# Nanobody mutants against DndE

The target was the DNA sulfur modification protein DndE from Aquificae.

Target sequence: MKFNRIILDKKISQKLFILKGRTGLTPNILCRFGLILSLKDPTVPDPKWYKQDGQELMRHVLLGDLDTILICLFKQRAYRDGVNLKDEKLLLELFRAHINRGAELLYNRIKNLSSIKELIDL

Starting nanobody, numbered sequentially rather than by an antibody scheme: QVQLQESGGGLVQPGGSLRLSCAASGRTGISLRMGWFRQAPGKGREFVASIRMFSGSTDYTDSVKGRFTISRDNAKNTMYLQMNNLKPEDTATYYCARNFRRVNTKEAEQYDHWGQGTQVTVSS

Predicted complex (target, then binder):
């Protein structure tokens, strides 16, 4: 799968900023946790929910040393959903949608300090 | 809340046509498969047709092949059923349904969201 960066929705970027204050984790780390939550969610996020008007994340910052495993997990989910894995444009759109939705799911779970225990106990 | 809304039902003479629509309201995500089922009074729900939303692959029950056409609009996450050459035995309440899993089955139990139904009456 080929891309050098993603651009998040502005509202999702704001939620990541709030999460950084609550957790001490940087947006790239938060997005990795969020991606896993989104891939576990039985629904497929709609790319049309999210604009590309917020924070930019370079691929190597976003995925780091987990690049191969995270892309493999995403592609496995896309395959189970019936996506043609040769459709690079659709794969990238869905990947961005999963990243945005994942940050949103994480934000909803981590609204206060007591919610951190729930995340850790996963 | 996710709701599926059917429309386009009604009363029609034998040989007539109707077009059913199924639209999702609220923030639903992309459906993987959507389908139509029908239920006549005193009977269970019967599979009519289904479509895989990403690929466009379709399945039909034998009694409607050549008369009914299922289609989708990917941009709207909406499904349609064009019903031509309608017969009295097509009279039923028609339900739309969706599922989140890629299943290769006609079983109603594999669908996890259902519409409220729209009546189709074909009377001589």
């Amino acid at each position: 799968m080929k891309f050098n960066r993603i651009i998040l929705d502005k509202k999702i970027s704001q939620k990541l900023f709030i999460l950084k204050g609550r957790t001490g984790l940087t947006p790239n780390i938060l997005c990795r946790f969020g991606l896993i939550l989104s891939l576990k969610d039985p629904t497929v996020p709609d790319p049309k929910w999210y604009k590309q008007d917020g924070q930019e994340l370079m691929r190597h910052v976003l995925l780091g040393d987990l690049d191969t495993i995270l892309i493999c997990l995403f592609k496995q989910r896309a395959y189970r959903d019936g996506v043609n894995l040769k459709d690079e444009k659709l794969l990238l759109e869905l990947f961005r949608a999963h990243i945005n939705r994942g940050a949103e799911l994480l934000y909803n779970r981590i609204k206060n300090l007591s919610s951190i225990k729930e995340l850790i106990d996963l | 809340q996710v709701q599926l809304q059917e429309s386009g039902g009604g009363l029609v003479q034998p040989g007539g046509s109707l077009r059913l629509s199924c639209a999702a309201s609220g923030r639903t995500g992309i459906s993987l498969r959507m389908g139509w089922f029908r239920q006549a009074p005193g009977k269970g729900r019967e599979f009519v047709a289904s479509i895989r939303m990403f690929s466009g692959s379709t399945d039909y029950t034998d009694s409607v092949k050549g008369r009914f056409t299922i289609s989708r609009d990917n941009a709207k996450n909406t499904m349609y059923l064009q019903m031509n050459n309608l017969k009295p035995e097509d009279t039923a309440t028609y339900y739309c349904a969706r599922n989140f899993r890629r299943v290769n089955t006609k079983e109603a139990e594999q669908y996890d969201h259902w519409g409220q139904g729209t009546q189709v009456t074909v009377s001589s």

All structures and binding outcomes here were predicted by computation, and none was measured.

## Mutant 1

With valine in place of Ile30 (CDR1) and lysine in place of Arg102 (CDR3), predicted binding was essentially unchanged, and the starting design remained the incumbent. Like isoleucine, Val30 packed against target Val44 and Asp46 and made a backbone-to-backbone hydrogen bond with Val44. Lys102 lost arginine's hydrogen bond to the backbone of target Tyr79, apparently at little cost.

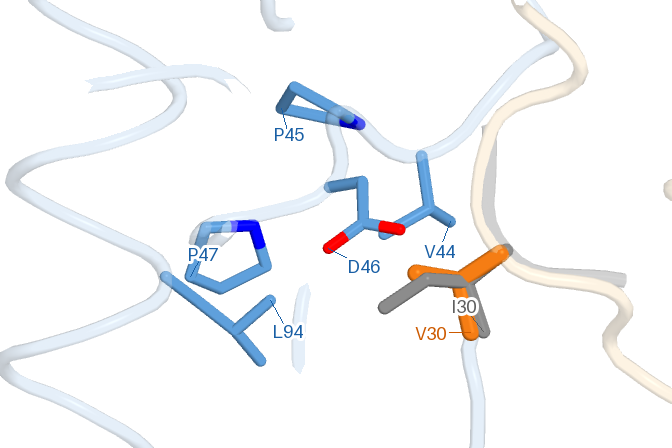
Valine in place of Ile30 near target Val44 and Asp46, with the old side chain gray, the new one orange and target residues blue. Throughout, dashed lines are the polar contacts of just the one model drawn; the discussion ignores those that don't recur across predictions.

## Mutant 2

Tyrosine in place of Ile30, isoleucine in place of Leu32 (CDR1) and lysine in place of Phe100 (CDR3) scored far below the incumbent. No reliable complex emerged. Leu32 had rested against target Asp81, and Phe100 against Pro42 and Thr43. Added bulk at 30 or charge at 100 may have disturbed the packing.

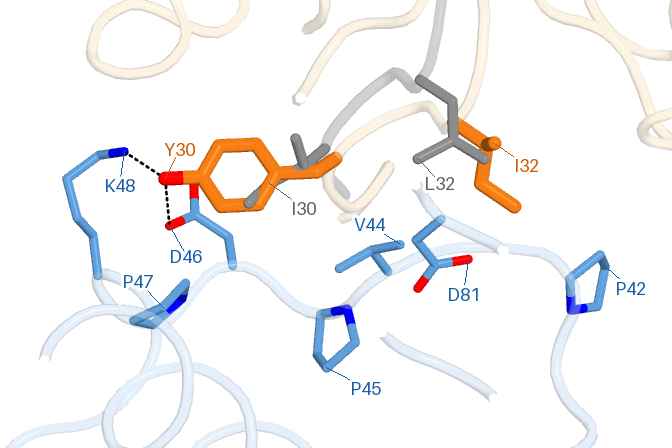
Tyrosine in place of Ile30 and isoleucine in place of Leu32, near target Val44, Asp46 and Asp81.

## Mutant 3

Leucine in place of Thr28 (CDR1) and tyrosine in place of Phe54 (CDR2) made predicted binding much weaker, leaving the binding mode uncertain. Thr28 had only grazed the target, whereas Phe54 had packed against its Asp81, Val83, Leu90 and Leu94. That largely hydrophobic patch might accommodate a hydroxyl poorly, though Leu28 could also have contributed.

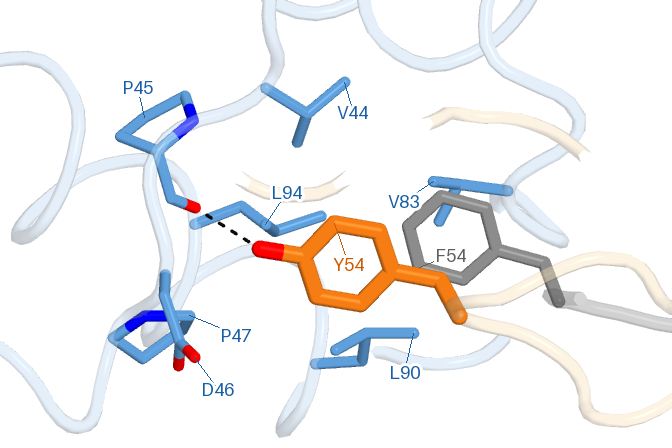
Tyrosine in place of Phe54, near target Val83, Leu90 and Leu94.

## Mutant 4

With proline in place of Gly29 (CDR1) and lysine in place of Ser57 (CDR2), the modelled interface improved, and this mutant became the incumbent. Glycine had brushed target Val44 and Trp49; proline packed against Thr43 and Trp49. Binder Thr28 gained a backbone hydrogen bond to Trp49, and Ile30 reached target Pro45.

Position 57 made no lasting contact before or after. Proline, which adds nonpolar surface and restricts backbone motion, seemed the likelier contributor, but was not tested alone.

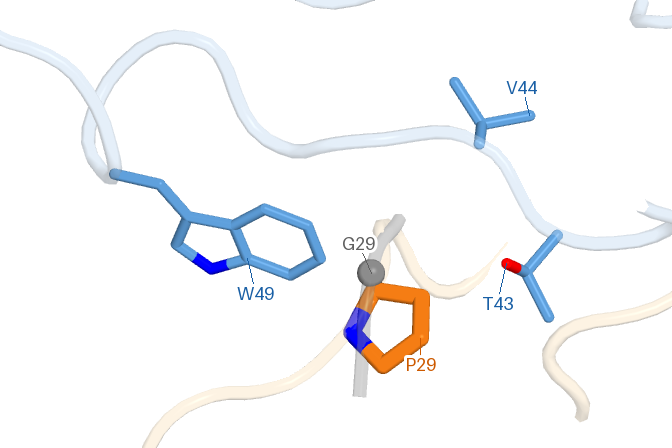
Proline in place of Gly29, near target Thr43, Val44 and Trp49.

## Mutant 5

Tryptophan in place of Phe54, phenylalanine in place of Ser55 (CDR2) and leucine in place of Phe100 greatly underperformed the incumbent in silico. Neither new CDR2 ring held onto the target, suggesting that they could not fit where Phe54 had. The new contacts of binder Thr28 and Ile30 also vanished. Leu100 did pack against target Thr43, which phenylalanine only skimmed in the incumbent.

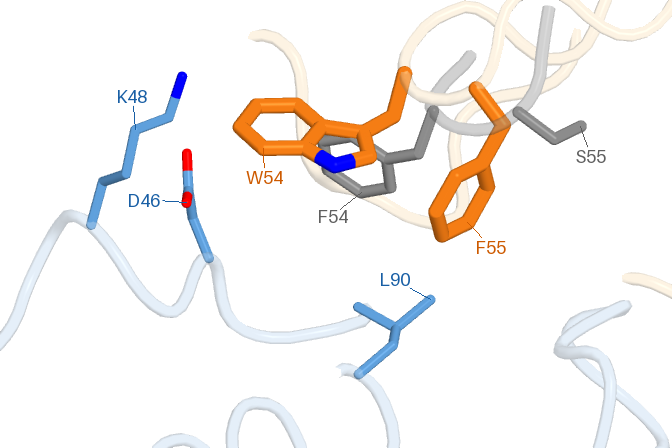
Tryptophan in place of Phe54 and phenylalanine in place of Ser55, near target Asp46, Lys48 and Leu90, with the old binder overlaid on the new pose.

## Mutant 6

Tyrosine in place of Arg27 (CDR1), isoleucine in place of Phe54 and glutamine in place of Arg102 scored far below the incumbent, with no dependable pose. Arg27 had lain against target Trp49, hydrogen-bonded to Tyr50 and formed a salt bridge with Glu104, which neutral tyrosine cannot do. The Phe54 ring and Arg102, then bonded to the backbone of target Arg80, were removed too, so the cause was unresolved.

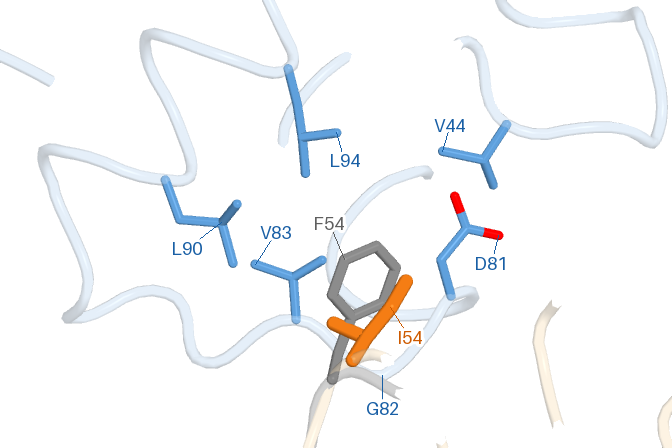
Isoleucine in place of Phe54, overlaid on the incumbent's pose near target Val83, Leu90 and Leu94.

## Mutant 7

Predicted binding was much weaker with tryptophan in place of Arg27 and asparagine in place of Ser55. The complex could not be modelled with confidence. Ser55 had made only glancing contact with target Gly82, so losing arginine's charge pairing with target Glu104 was the more plausible explanation.

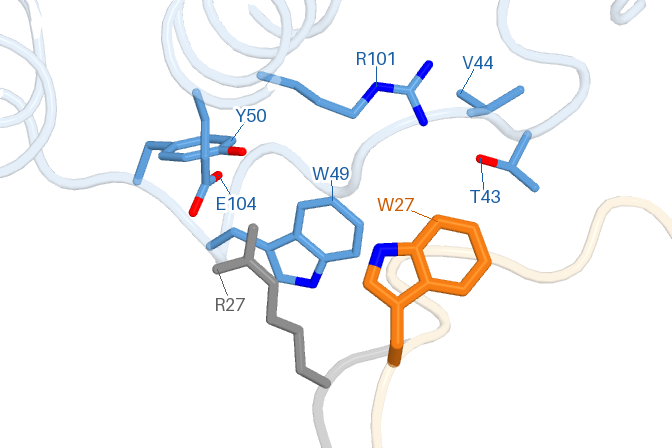
Tryptophan in place of Arg27, overlaid on the incumbent's pose near target Trp49, Tyr50 and Glu104.

## Mutant 8

The modelled interface deteriorated with methionine in place of Phe54 and tyrosine in place of Phe100. Met54 packed against target Val44 and Val83 but gave up Asp81, Gly82, Leu90 and Leu94, while Tyr100 remained marginal beside target Pro42. A flexible hydrophobic chain seemed a poor substitute for the broad, flat ring at 54.

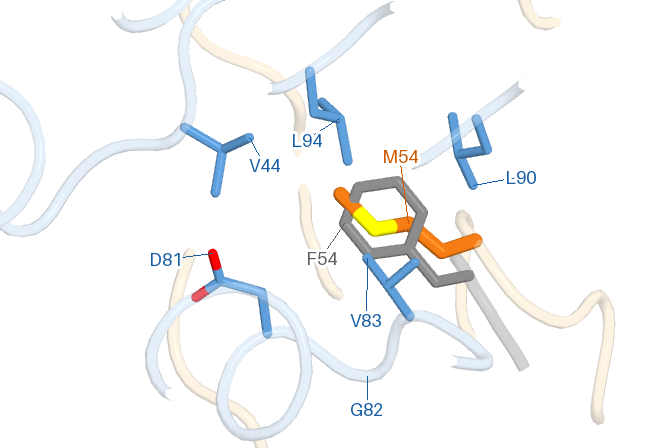
Methionine in place of Phe54, near target Val44, Val83, Leu90 and Leu94.

## Mutant 9

Leucine in place of Ile30, threonine in place of Leu32 and threonine in place of Ser55 underperformed heavily in silico. Leu30 kept the backbone bond to target Val44 but lost Pro45. The smaller, polar Thr32 left Val44, where leucine had packed in the incumbent, and Thr55 made no stable contact.

Binder Ser31 picked up target Thr43 and Val44, but Thr28 lost its bond to Trp49, and Phe54 lost Asp81 and Gly82. Both loops had apparently shifted.

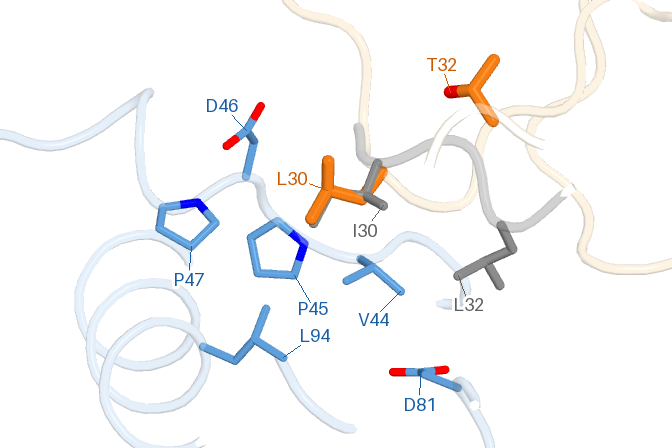
Leucine in place of Ile30 and threonine in place of Leu32, near target Val44, Pro45 and Asp81.

## Mutant 10

Serine in place of Thr28, isoleucine in place of Leu32 and asparagine in place of Arg102 scored level with the incumbent and were not kept. Ser28 preserved the backbone bond to target Trp49, and Asn102 preserved the bond to Arg80's backbone without arginine's packing. Position 32 moved from target Val44 to Asp81 while binder Phe54 gained Val44, perhaps an even exchange.

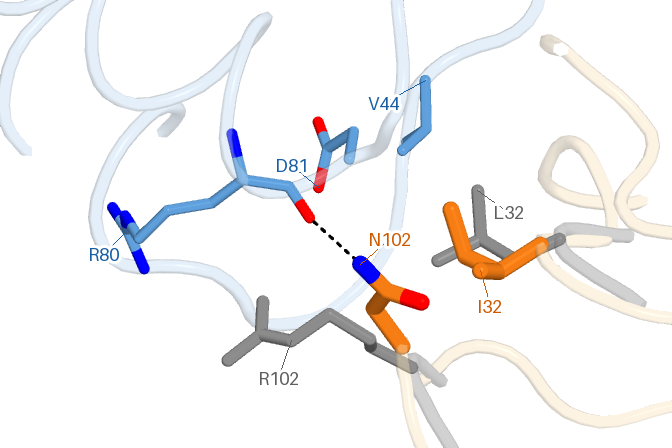
Asparagine in place of Arg102 and isoleucine in place of Leu32, near target Val44, Arg80 and Asp81.

## Mutant 11

Serine in place of Thr28 and tyrosine in place of Phe54 gave weaker predicted binding. Ser28 again bonded to target Trp49. Tyr54 retained Gly82, Val83 and Leu90 but lost Asp81 and Leu94, and binder Ile30 slipped off Pro45. Since Ser28 had appeared tolerable in mutant 10, the added hydroxyl at 54 was the stronger suspect.

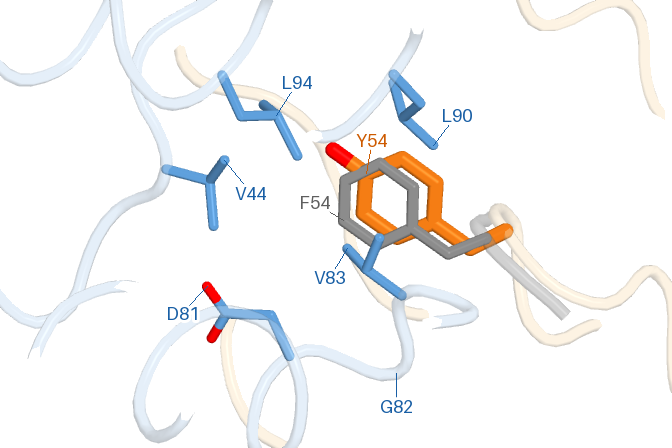
Tyrosine in place of Phe54, near target Asp81, Val83, Leu90 and Leu94.

## Mutant 12

Threonine in place of Ile30, alanine in place of Phe54 and tyrosine in place of Phe100 scored far below the incumbent. No trustworthy pose was found. The first two mutations removed nonpolar surface that had covered the target's Val44 loop and leucine patch, probably mattering more than the change at the lightly engaged position 100.

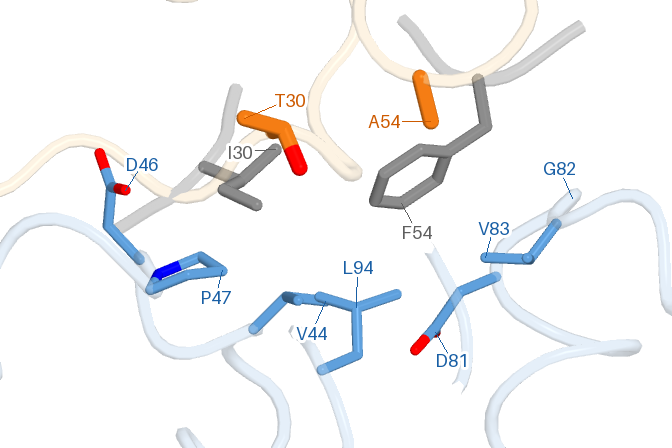
Alanine in place of Phe54 and threonine in place of Ile30, overlaid on the incumbent's pose near target Val44, Val83 and Leu94.

## Mutant 13

With histidine in place of Thr28, phenylalanine in place of Leu32 and asparagine in place of Arg102, the modelled interface deteriorated sharply. His28 lost the bond to target Trp49. Phe32 spanned Val44 and Asp81, and Asn102 kept its hold on Arg80, but binder Pro29 lost Trp49 and Phe54 lost Leu94. The larger CDR1 side chains may have displaced their neighbours.

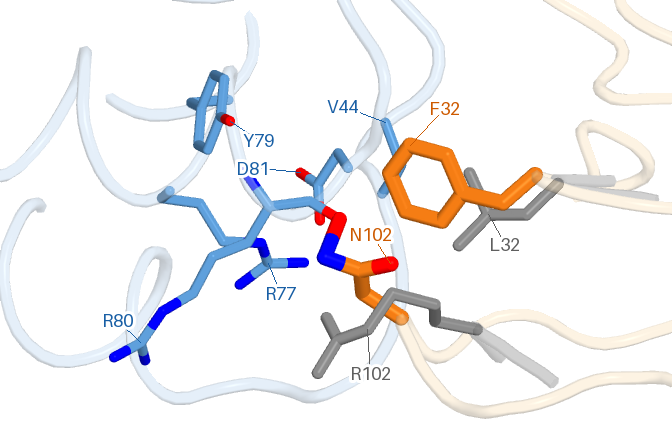
Asparagine in place of Arg102 and phenylalanine in place of Leu32, near target Val44, Arg80 and Asp81.

## Mutant 14

Glutamine in place of Arg27, isoleucine in place of Pro29 and glycine in place of Phe54 made predicted binding far weaker. The binder found no convincing position. Any of the losses could have contributed: the charge facing target Glu104, the proline against Trp49, or the ring against Leu90 and Leu94.

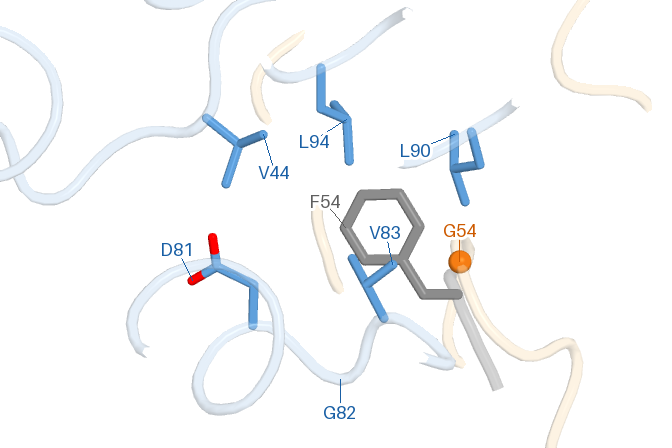
Glycine in place of Phe54, overlaid on the incumbent's pose near target Val83, Leu90 and Leu94.

## Mutant 15

Serine in place of Thr28, isoleucine in place of Leu32 and leucine in place of Phe100 outperformed the incumbent in silico, and all were carried forward. As in mutant 10, Ser28 bonded to target Trp49, Ile32 switched to Asp81, and binder Phe54 gained Val44. Leu100 packed against target Thr43, where the ring had only brushed.

The difference from mutant 10 could have reflected a better fit of leucine at 100, the retention of Arg102, or both.

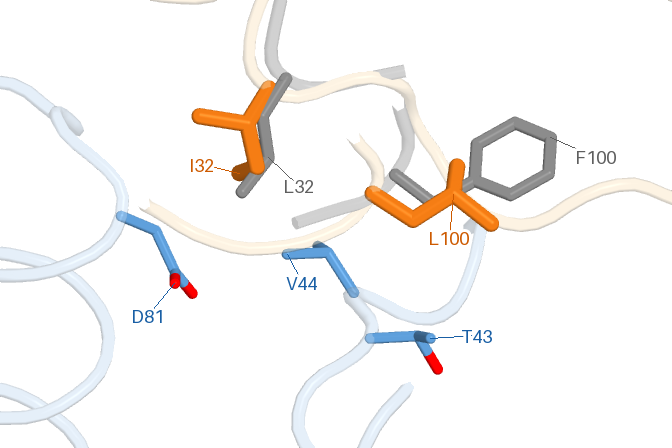
Isoleucine in place of Leu32 and leucine in place of Phe100, near target Thr43, Val44 and Asp81.

## Mutant 16

Asparagine in place of Arg102 and valine in place of Thr105 (CDR3) scored below the new incumbent. Asn102 bonded to the backbone of target Arg80, which arginine now only grazed, and position 105 stayed out of steady contact. Binder Ser28, however, lost its bond to target Trp49, suggesting an indirect effect.

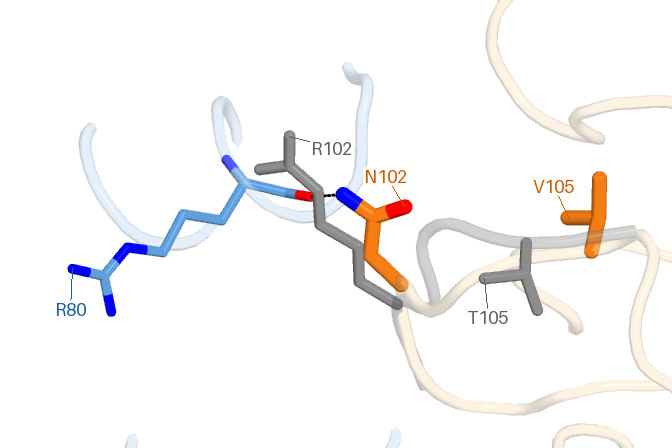
Asparagine in place of Arg102 and valine in place of Thr105, with target Arg80.

## Mutant 17

Predicted binding was weaker with alanine in place of Arg33 (CDR1) and valine in place of Thr105. Neither position engaged the target before or after, so direct contacts offered no explanation. Binder Ser28 again lost its bond to target Trp49, casting suspicion on the shared Val105 without isolating it.

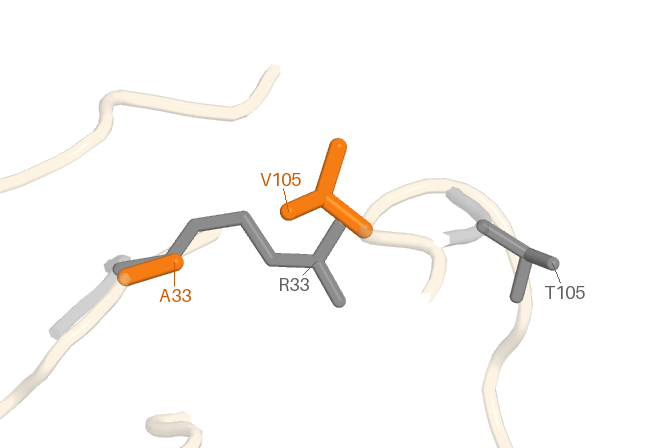
Alanine in place of Arg33 and valine in place of Thr105, with no target residue close enough to show.

## Mutant 18

Threonine in place of Ser55, threonine in place of Arg101 and arginine in place of Lys106 (the last two in CDR3) underperformed in silico. Position 55 still skimmed target Gly82, and 106 still lacked a stable partner. Arg101 had packed against target Pro42, which the shorter threonine hardly reached, a plausible source of the decline.

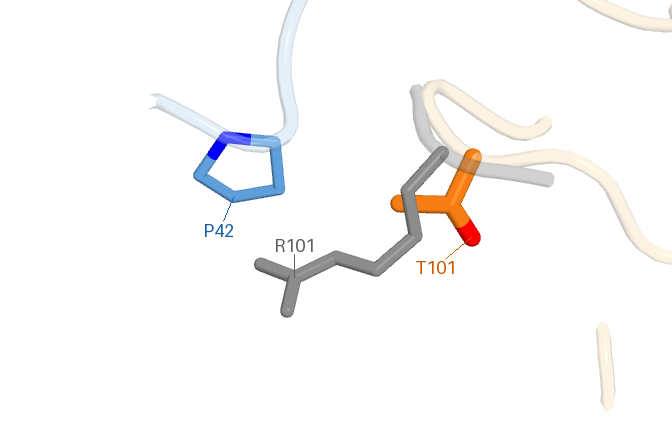
Threonine in place of Arg101, near target Pro42.

## What the predictions favored

Mutant 15 was the best design, scoring far above the start with a confidently modelled interface. It carried Ser28, Pro29, Ile32, Lys57 and Leu100.

Final sequence: QVQLQESGGGLVQPGGSLRLSCAASGRSPISIRMGWFRQAPGKGREFVASIRMFSGKTDYTDSVKGRFTISRDNAKNTMYLQMNNLKPEDTATYYCARNLRRVNTKEAEQYDHWGQGTQVTVSS

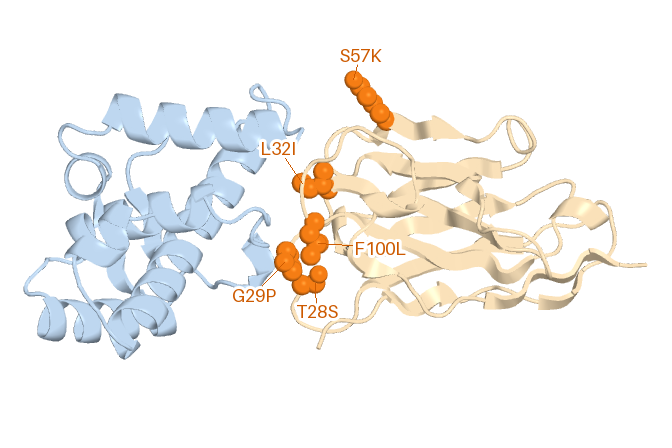
The final complex, with the target pale blue, the binder pale orange and side chains differing from the start as orange spheres.

Mutations were always combined, so individual preferences remained inferences. In CDR1, the predictions favored arginine at 27 against target Trp49 and Glu104, serine or threonine at 28 with its backbone bond to Trp49, and proline at 29 against Thr43 and Trp49. Position 30 suited isoleucine or valine, bonded to the Val44 backbone, and position 32 suited isoleucine or leucine.

In CDR2, they favored phenylalanine at 54, covering target Val44, Asp81, Gly82, Val83, Leu90 and Leu94. Every mutant that replaced it scored lower. In CDR3, they favored leucine at 100 against target Thr43 and the long arginine at 101 against Pro42, while 102 was more tolerant.

The changes to avoid, on these predictions, were removing the charge at 27, replacing Phe54, adding bulk at 28 or 55, and putting aromatic or polar side chains at 30 or 32. Even mutations without target contacts, as at 33 and 105, could weaken the modelled interface.